A tryptophan, the largest of the amino acids, sits in a loop of our target, an ATP-binding cassette domain-containing protein from Bacteroidales (the sequence may be just one domain of it). The binder is a 115-residue nanobody. Every structure and binding effect described here is computed, and none has been measured.

Target sequence: MVSIKDLSYFYQSREGITQAIEGLTCSVADGEVLGLVGASGSGKSTLLHILSGILQDYKGEVLINGESPNPKHHSIALVPQHFGLLPWKSVRENILLPQAFGKACPRASKLPEIVAQLEVGHLLKRYPSQLSGGQKQRVALARAFVQSPDLLLMDEPFSALDIETAEKGRASFRSFQKELGVTTILVSHNPQEIETLTDRVQRMP

Starting nanobody: QVQLQESGGGLVQAGGSLRLSCAASGSLVSKNIMTWYRQAPGKQREWVATMLPEGEPPYASSVEGRFTLSRDNAKNTVYLQMNSLKPEDTAVYYCNLIIQLFFYWGQGTQVTVSS

The predicted pose of the binder on its target:
Amino acid sequence: MVSIKDLSYFYQSREGITQAIEGLTCSVADGEVLGLVGASGSGKSTLLHILSGILQDYKGEVLINGESPNPKHHSIALVPQHFGLLPWKSVRENILLPQAFGKACPRASKLPEIVAQLEVGHLLKRYPSQLSGGQKQRVALARAFVQSPDLLLMDEPFSALDIETAEKGRASFRSFQKELGVTTILVSHNPQEIETLTDRVQRMP
Amino acid sequence: QVQLQESGGGLVQAGGSLRLSCAASGSLVSKNIMTWYRQAPGKQREWVATMLPEGEPPYASSVEGRFTLSRDNAKNTVYLQMNSLKPEDTAVYYCNLIIQLFFYWGQGTQVTVSS
């Protein structure tokens, strides 16, 4: 369960102080998919950074399973907008990258099933430069799903894909999320993704 | 707050050299992955080289042998020494820091190699 109470966050920049989040209160139930919407610059990315434990100097309260975000205690998986694949690592190495950072991957023993379902099993020895955008996206999903995370963060995960490829990625996400019952925050500006993939919508204040 | 500042770009003749710098806020360089990318006008952003916390830095084949990474942990700075520059090296060079699969980008520094 994710609990957010009166969350505010400020950035210091050369242009002065910017309030990125203005008193956000919301929650995400276990296994719920929360859609997160709002204008560009409304603090969506900042919230994801706070939930990952990267930004800690916020006002208000943020709890994941009753504890402030702590990457040593929480398994947080991210599917970033541009997939976040390391170009000098093979597909297999990218999928298992959380292990290299010391994170548990309890579903790594199911890697063959995961990559077969995502249609990237034949690509394990290849490198990101040899992949289509859709293949990169499915590798990023595989990386998230080997972790069985406490919280899955998805930052515009399908926006760089053509229509048919994006629908395939969305179907894959829906299937895995339902199987794992993973608590998810989905950032998207696509009304179809919000309507079809999310249980509830939170607009940034 | 993670901030990145590139510097050292400029105009240079083919065969010349430049050294790019990427200074990170905080004490992040020694424990995180720092990567250089470049983007020529109208082209996709392309990976150049990566400074790892440990081990030999990997390089893209197009720059291997000509570009060398180094770092100064006390200054939280990674350097890209670019030798034997060619006109095709002309691009905006971006520094990138990776923390927990979040990618942080600098503003970029222009490198122009004249023939």
């Amino acid at each position: 369960m994710v609990s957010i109470k009166d969350l505010s966050y400020f950035y210091q920049s050369r242009e002065g102080i910017t309030q990125a989040i203005e008193g956000l209160t919301c929650s995400v139930a276990d296994g719920e998919v929360l859609g997160l919407v709002g204008a560009s610059g409304s603090g969506k990315s900042t919230l994801l950074h706070i939930l990952s434990g990267i930004l800690q100097d916020y006002k208000g309260e943020v709890l994941i399973n009753g504890e402030s975000p702590n990457p040593k205690h929480h398994s947080i998986a991210l599917v970033p907008q541009h997939f976040g694949l390391l170009p000098w690592k093979s597909v297999r190495e990218n999928i298992l990258l959380p292990q290299a950072f010391g994170k548990a991957c309890p579903r790594a023993s199911k890697l063959p099933e995961i990559v077969a379902q995502l249609e990237v099993g034949h690509l394990l020895k290849r490198y990101p430069s040899q992949l289509s955008g859709g293949q990169k996206q499915r590798v990023a999903l595989a990386r998230a799903f080997v972790q069985s995370p406490d919280l899955l963060l998805m930052d515009e995960p399908f926006s760089a894909l053509d229509i048919e490829t994006a629908e395939k990625g969305r179907a894959s996400f829906r299937s895995f999320q339902k199987e794992l019952g993973v608590t998810t925050i989905l950032v998207s500006h696509n009304p179809q993704e919000i309507e079809t993939l999310t249980d509830r919508v939170q607009r940034m204040p | 707050q993670v901030q990145l500042q590139e510097s050292g770009g400029g105009l240079v003749q083919a065969g010349g050299s430049l050294r790019l710098s990427c200074a990170a806020s905080g004490s992040l360089v020694s424990k995180n992955i720092m990567t250089w990318y470049r983007q020529a006008p109208g082209k996709q952003r392309e990976w150049v080289a990566t400074m790892l916390p440990e081990g030999e830095p990997p390089y893209a084949s197009s720059v291997e042998g000509r570009f060398t990474l180094s770092r100064d942990n006390a200054k939280n700075t990674v350097y890209l020494q670019m030798n034997s520059l060619k006109p095709e090296d002309t691009a905006v060079y971006y520094c990138n820091l990776i923390i927990q699969l979040f990618f942080y980008w600098g503003q970029g520094t222009q490198v122009t190699v004249s023939s």

Residues are numbered sequentially along each chain, without an antibody numbering scheme. The tryptophan is the target's W88, and in the starting model the binder's I33, W47, T50, L52 and P58 gather around it. The binder's CDR3 loop lies against the target's L48, H49, S52, I54, L78, G84 and R143, while its N-terminus reaches the target's Y11 and Q12.

All mutations are in the binder. Each candidate is built on and compared with the reference, meaning the best design so far.

Does the I98L candidate, changed in CDR3, retain, exceed or fall short of the binding of the starting design?

Prediction: It falls short. Isoleucine and leucine both only graze the target's L86, so the contacts do not explain the loss. Isoleucine branches closer to the backbone, which may suit this part of the loop better. I98 stays.

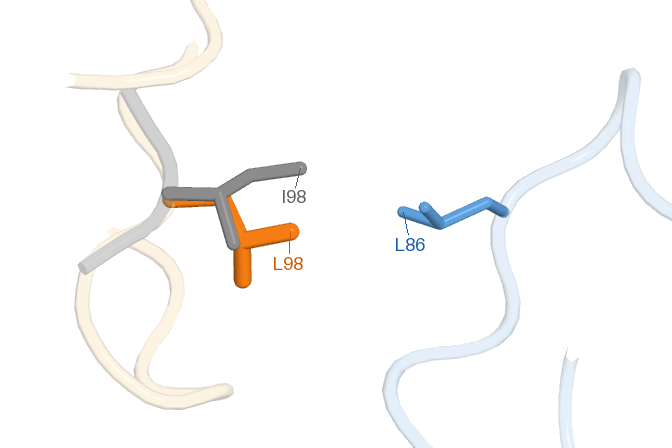
I98L beside the target's L86, with the old side chain in gray, the new one in orange and target residues in blue. Only one of the repeated predictions is pictured each time, with dashes for its possible hydrogen bonds; the description keeps to bonds found in a majority of the models.

Is I99F, at the next CDR3 position, a gain, a loss or neutral for binding?

Prediction: A loss. Phenylalanine rests on the target's I54 as isoleucine did, but its neighbors rearrange. The binder's V2 and Y104 gain contact with I54, while its Q100 and F102 lose it, and its I33 leaves the target's W88. The ring appears to displace useful packing, and the reference is unchanged.

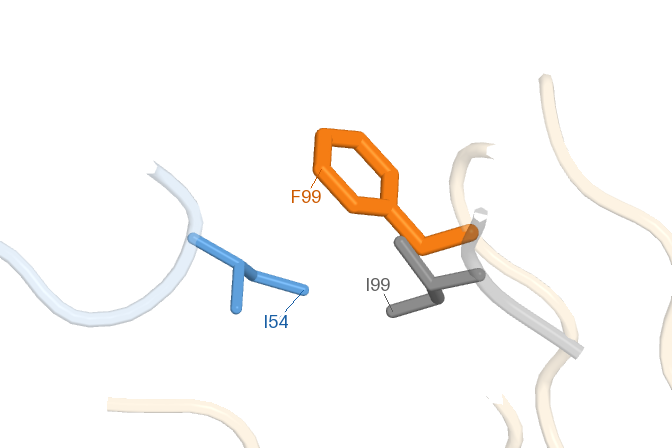
I99F with the target's I54.

Does a candidate with Y104E, also in CDR3, bind the target more tightly than the reference?

Prediction: No, binding is weaker. Tyrosine both hydrogen-bonds to the target's helical H49 and lies against it. Glutamate keeps a hydrogen bond but gives up the packing, which suggests that the ring matters as well as the polar tip. Y104 is kept.

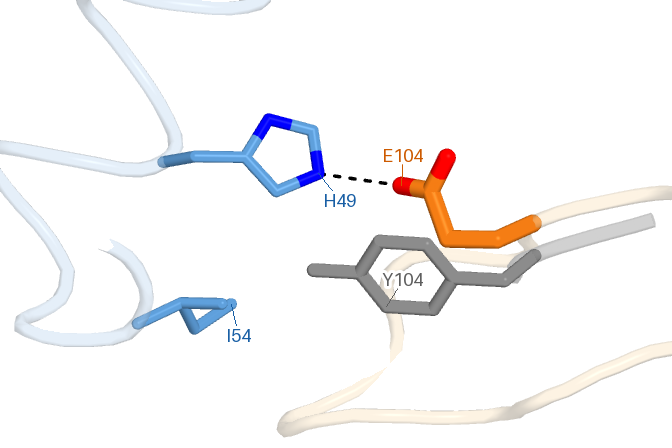
Y104E with the target's H49 and I54.

Would ordering I33K, T50L, I98T and L101K together give us a better binder than we have now?

Prediction: No, a far worse one. The model cannot place this candidate on the target with confidence, so there are no new contacts to read. In the reference, the binder's I33 touches the target's W88 and F101, its T50 touches W88, its I98 brushes L86, and its L101 leans on R143. Putting lysines beside aromatic rings and a positive arginine in place of hydrophobic side chains could be costly, but no single mutation can be blamed. The set is dropped.

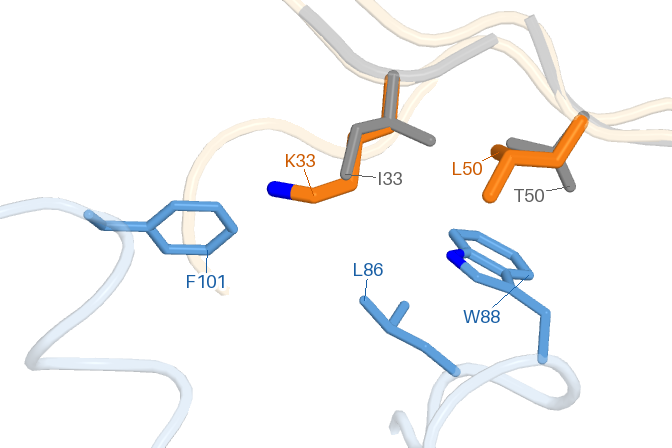
I33K and T50L, with the candidate laid onto the reference's pose, near the target's L86, W88 and F101.

What happens to binding if we go with I99V in CDR3?

Prediction: It gets weaker. Valine still meets the target's I54 and has the same branching as isoleucine, but it is one carbon shorter and may fill the space less fully. Since the larger phenylalanine also loses in the predictions, the fit here seems close. I99 remains.

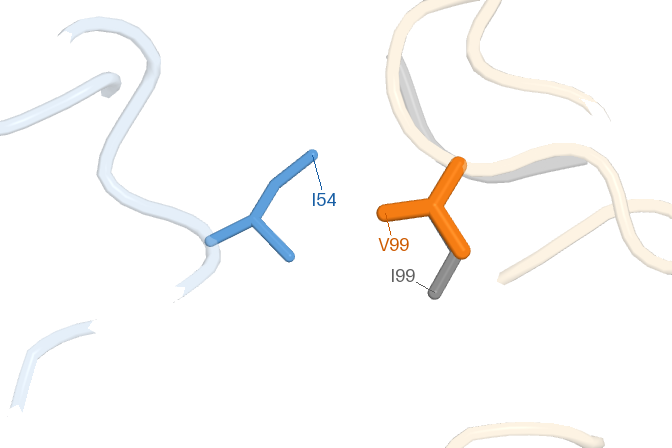
I99V with the target's I54.

Does the combination of T50R, I99L, L101E and Y104R bring about stronger binding than the reference has?

Prediction: No, binding weakens greatly. No reliable arrangement of the complex emerges. The original residues lie against the target's W88, I54, R143 and H49, respectively, and all but position 99 become charged. Glutamate near R143 might look like a ready salt bridge, but burying charge is expensive, and its own effect cannot be separated from the others. None is carried forward.

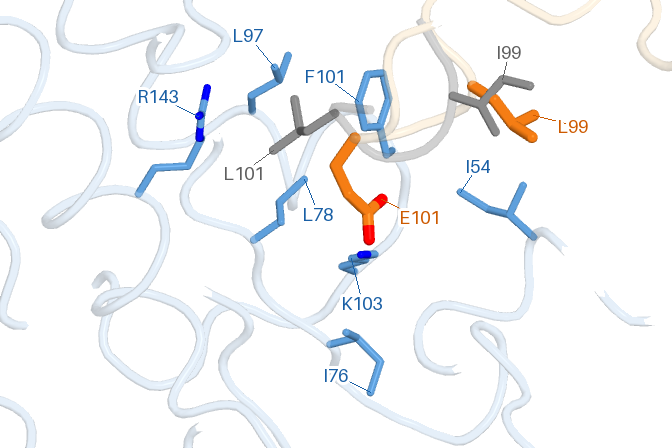
L101E and I99L, with the candidate laid onto the reference's pose, among the target's I54, I76, L78, L97, F101, K103 and R143.

Does the T35A candidate, changed in CDR1, retain, exceed or fall short of the reference's binding?

Prediction: It exceeds it. Threonine only skims the target's W88, and alanine makes no consistent target contact in this model, so no new interaction accounts for the gain. Perhaps the smaller side chain leaves the tryptophan more room, or removes a hydroxyl from a nonpolar setting. This candidate becomes the reference.

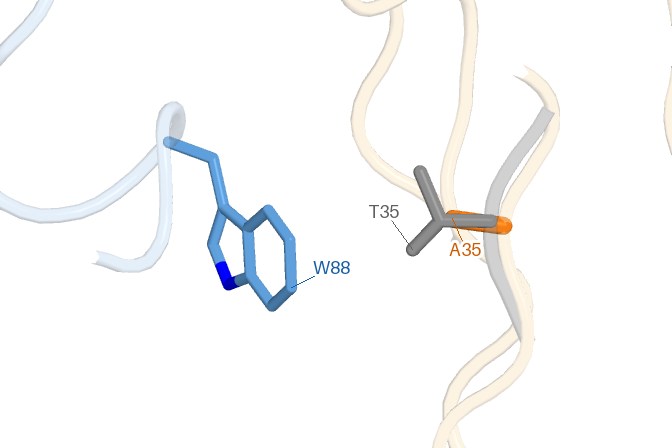
T35A beside the target's W88.

Should we label I99L, on its own in CDR3, a gain, a loss or neutral?

Prediction: A large loss. Leucine touches the target's I54 just as isoleucine does, so the contacts alone give no reason. Phenylalanine, valine and leucine all keep that contact and are all predicted to bind less well, suggesting that the position needs both the size and the shape of isoleucine. We keep I99.

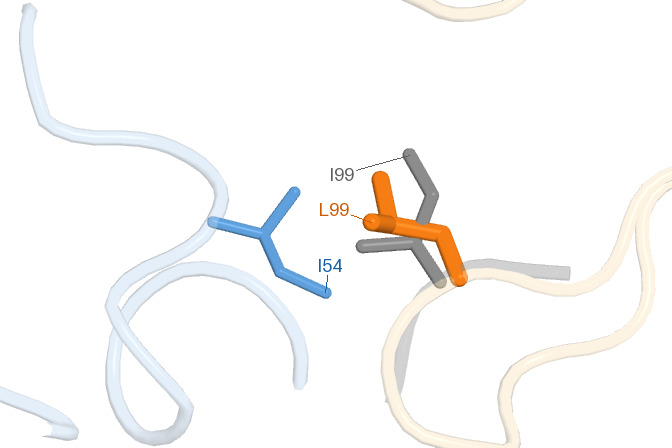
I99L with the target's I54.

With T50V, E56K, P57L and P58L, all in CDR2, does the candidate bind more tightly than the reference?

Prediction: Yes, it binds more tightly. Binder positions 50 and 58 contact the target's W88 before and after, now through valine and leucine, while the binder's L52 loses its packing there. Positions 56 and 57 have no lasting target contact in either version.

Valine is close to threonine in shape, with a methyl in place of the hydroxyl, and leucine reaches farther than proline. Both could suit the tryptophan's ring, and removing prolines may also let the loop settle differently. The credit belongs to the set, which passes whole into the new reference.

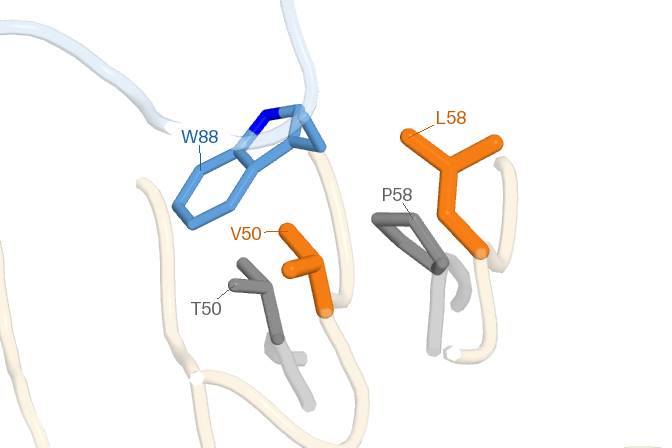
T50V and P58L around the target's W88.

Would ordering L52P, in CDR2, give us a better binder than the one we now have?

Prediction: Yes, a better binder. By now the leucine only brushes the target's W88, and proline makes no regular contact, so the gain has no direct explanation at the interface. Proline restricts the backbone and may hold CDR2 in a useful shape. P52 joins the reference.

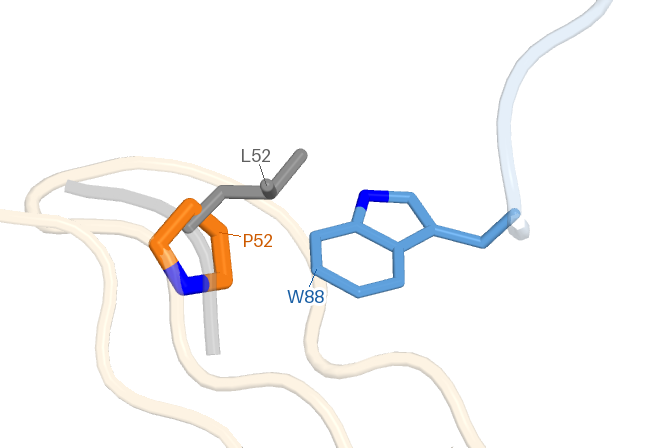
L52P near the target's W88.

What happens to binding if we go with V50L in CDR2?

Prediction: It gets much weaker. Leucine still contacts the target's W88, but the binder's A35, Y37 and I98, which all lie against that ring in the current reference, lose their hold on it. The longer side chain probably keeps the tryptophan from seating among them. V50 stays.

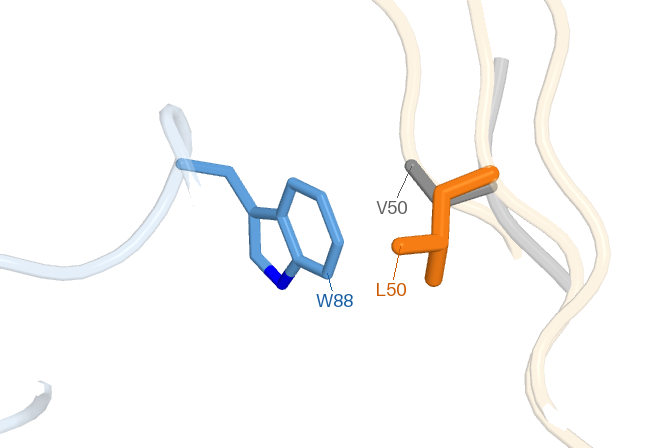
V50L against the target's W88.

Do V50G, I98V, L101I and F102W together bring about stronger binding than the reference has?

Prediction: No, binding weakens sharply. Glycine at 50 hardly reaches the target's W88, position 98 shifts from W88 to the target's L86, and the binder's Y37 also leaves W88. At binder position 101, isoleucine keeps the target's R143 and trades its F101 for L78, P80 and L97. Tryptophan at 102 keeps phenylalanine's contacts with the target's L48, H49, I54 and L78, and hydrogen-bonds to S52 instead of packing there.

Elsewhere, the binder's I33 gains the target's L86, but its Q100 loses both I54 and a hydrogen bond to the backbone of S52. The new contacts apparently do not make up for those lost, though this candidate cannot tell us which mutation is responsible. The reference stands.

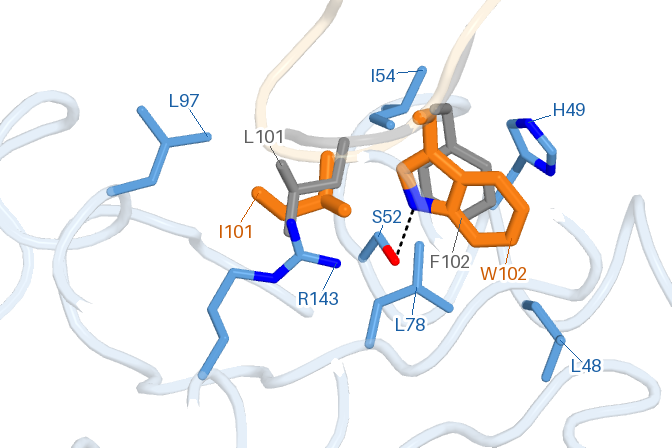
F102W and L101I among the target's L48, H49, S52, I54, L78, L97 and R143.

Does a candidate with V50G alone retain, exceed or fall short of the reference's binding?

Prediction: It falls far short. Without a side chain, position 50 scarcely touches the target's W88. The binder's Y37 and I98 lose that ring too, and its F103 loses the target's L86. This mutation could by itself explain the previous result, leaving the other mutations there unjudged. Glycine seems to leave a gap where leucine crowds, so V50 is retained.

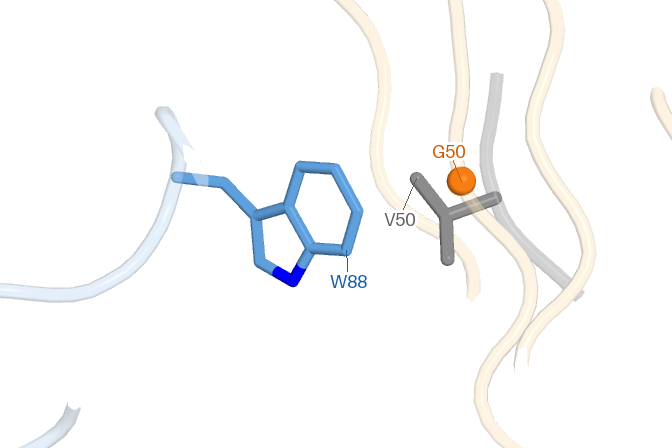
V50G beside the target's W88.

Is Q100M, in CDR3, a gain, a loss or neutral for binding?

Prediction: Neutral. Glutamine hydrogen-bonds to the backbone of the target's S52 and rests on I54. Methionine cannot donate that bond, but it lies against the target's S52, I54 and P71. The broader packing seems roughly to repay the lost bond, and the reference keeps Q100.

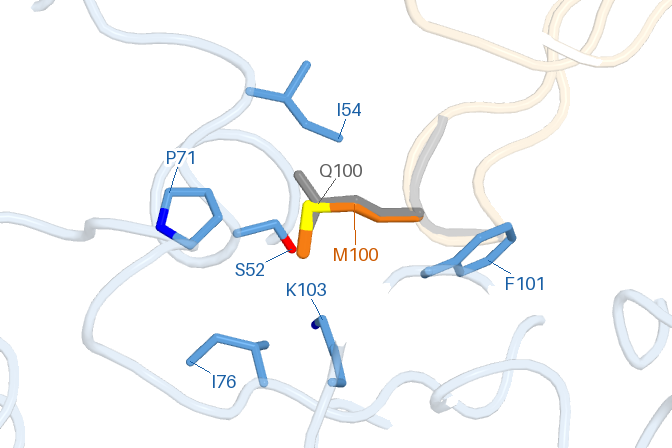
Q100M with the target's S52, I54, P71, I76, F101 and K103.

Does a candidate with F102S, in CDR3, bind more tightly than the reference?

Prediction: No, binding is far weaker. Phenylalanine nestles among the target's L48, H49, S52, I54 and L78, whereas serine only grazes H49, I54 and L78. The binder's I98 gains the target's L86, but its I33 and L101 lose the target's F101, and its A35 loses W88. A small polar group probably leaves this largely hydrophobic pocket empty and loosens the surrounding interface. F102 stays.

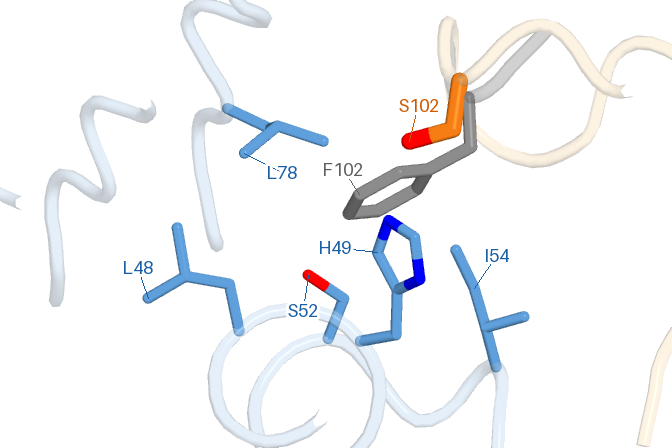
F102S among the target's L48, H49, S52, I54 and L78.

The best design overall carries T35A, T50V, L52P, E56K, P57L and P58L. It is predicted to bind far better than the starting nanobody, and its interface is modelled with confidence.

Final nanobody: QVQLQESGGGLVQAGGSLRLSCAASGSLVSKNIMAWYRQAPGKQREWVAVMPPEGKLLYASSVEGRFTLSRDNAKNTVYLQMNSLKPEDTAVYYCNLIIQLFFYWGQGTQVTVSS

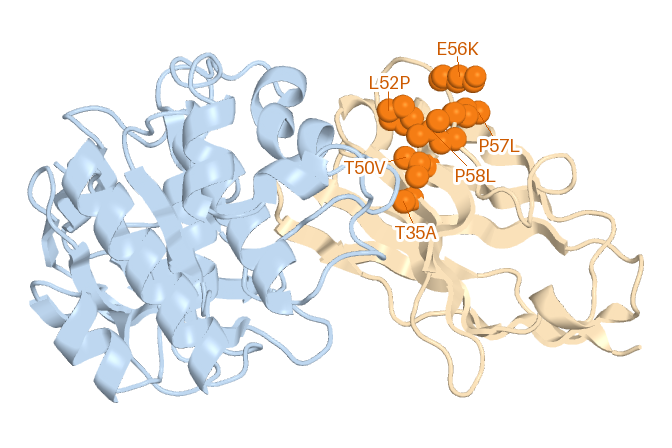
The whole final complex, with the target in pale blue, the binder in pale orange and the side chains that differ from the start as orange spheres.

What, then, does this target want? The predictions favor a snug, mostly nonpolar cradle for its W88, formed by the binder's I33, A35, Y37, W47, V50, L58 and I98. Within it they prefer valine at 50 to glycine or leucine, alanine at 35 to threonine, and isoleucine at 98 to leucine, with proline nearby at 52.

In CDR3, they favor isoleucine at 99 against the target's I54, an aromatic ring at 102 in the pocket lined by L48, H49, S52, I54 and L78, and tyrosine at 104 to both pack and hydrogen-bond with H49. Position 100 accepts glutamine or methionine. The binder's L101 covers the target's F101 and R143, though it is never varied alone.

The predictions argue against crowding or hollowing out the tryptophan's cradle, shrinking the ring at 102, and adding several charges to the packed surface at once. They also warn against assuming that one hydrophobic side chain can stand in for another simply because it touches the same target residue.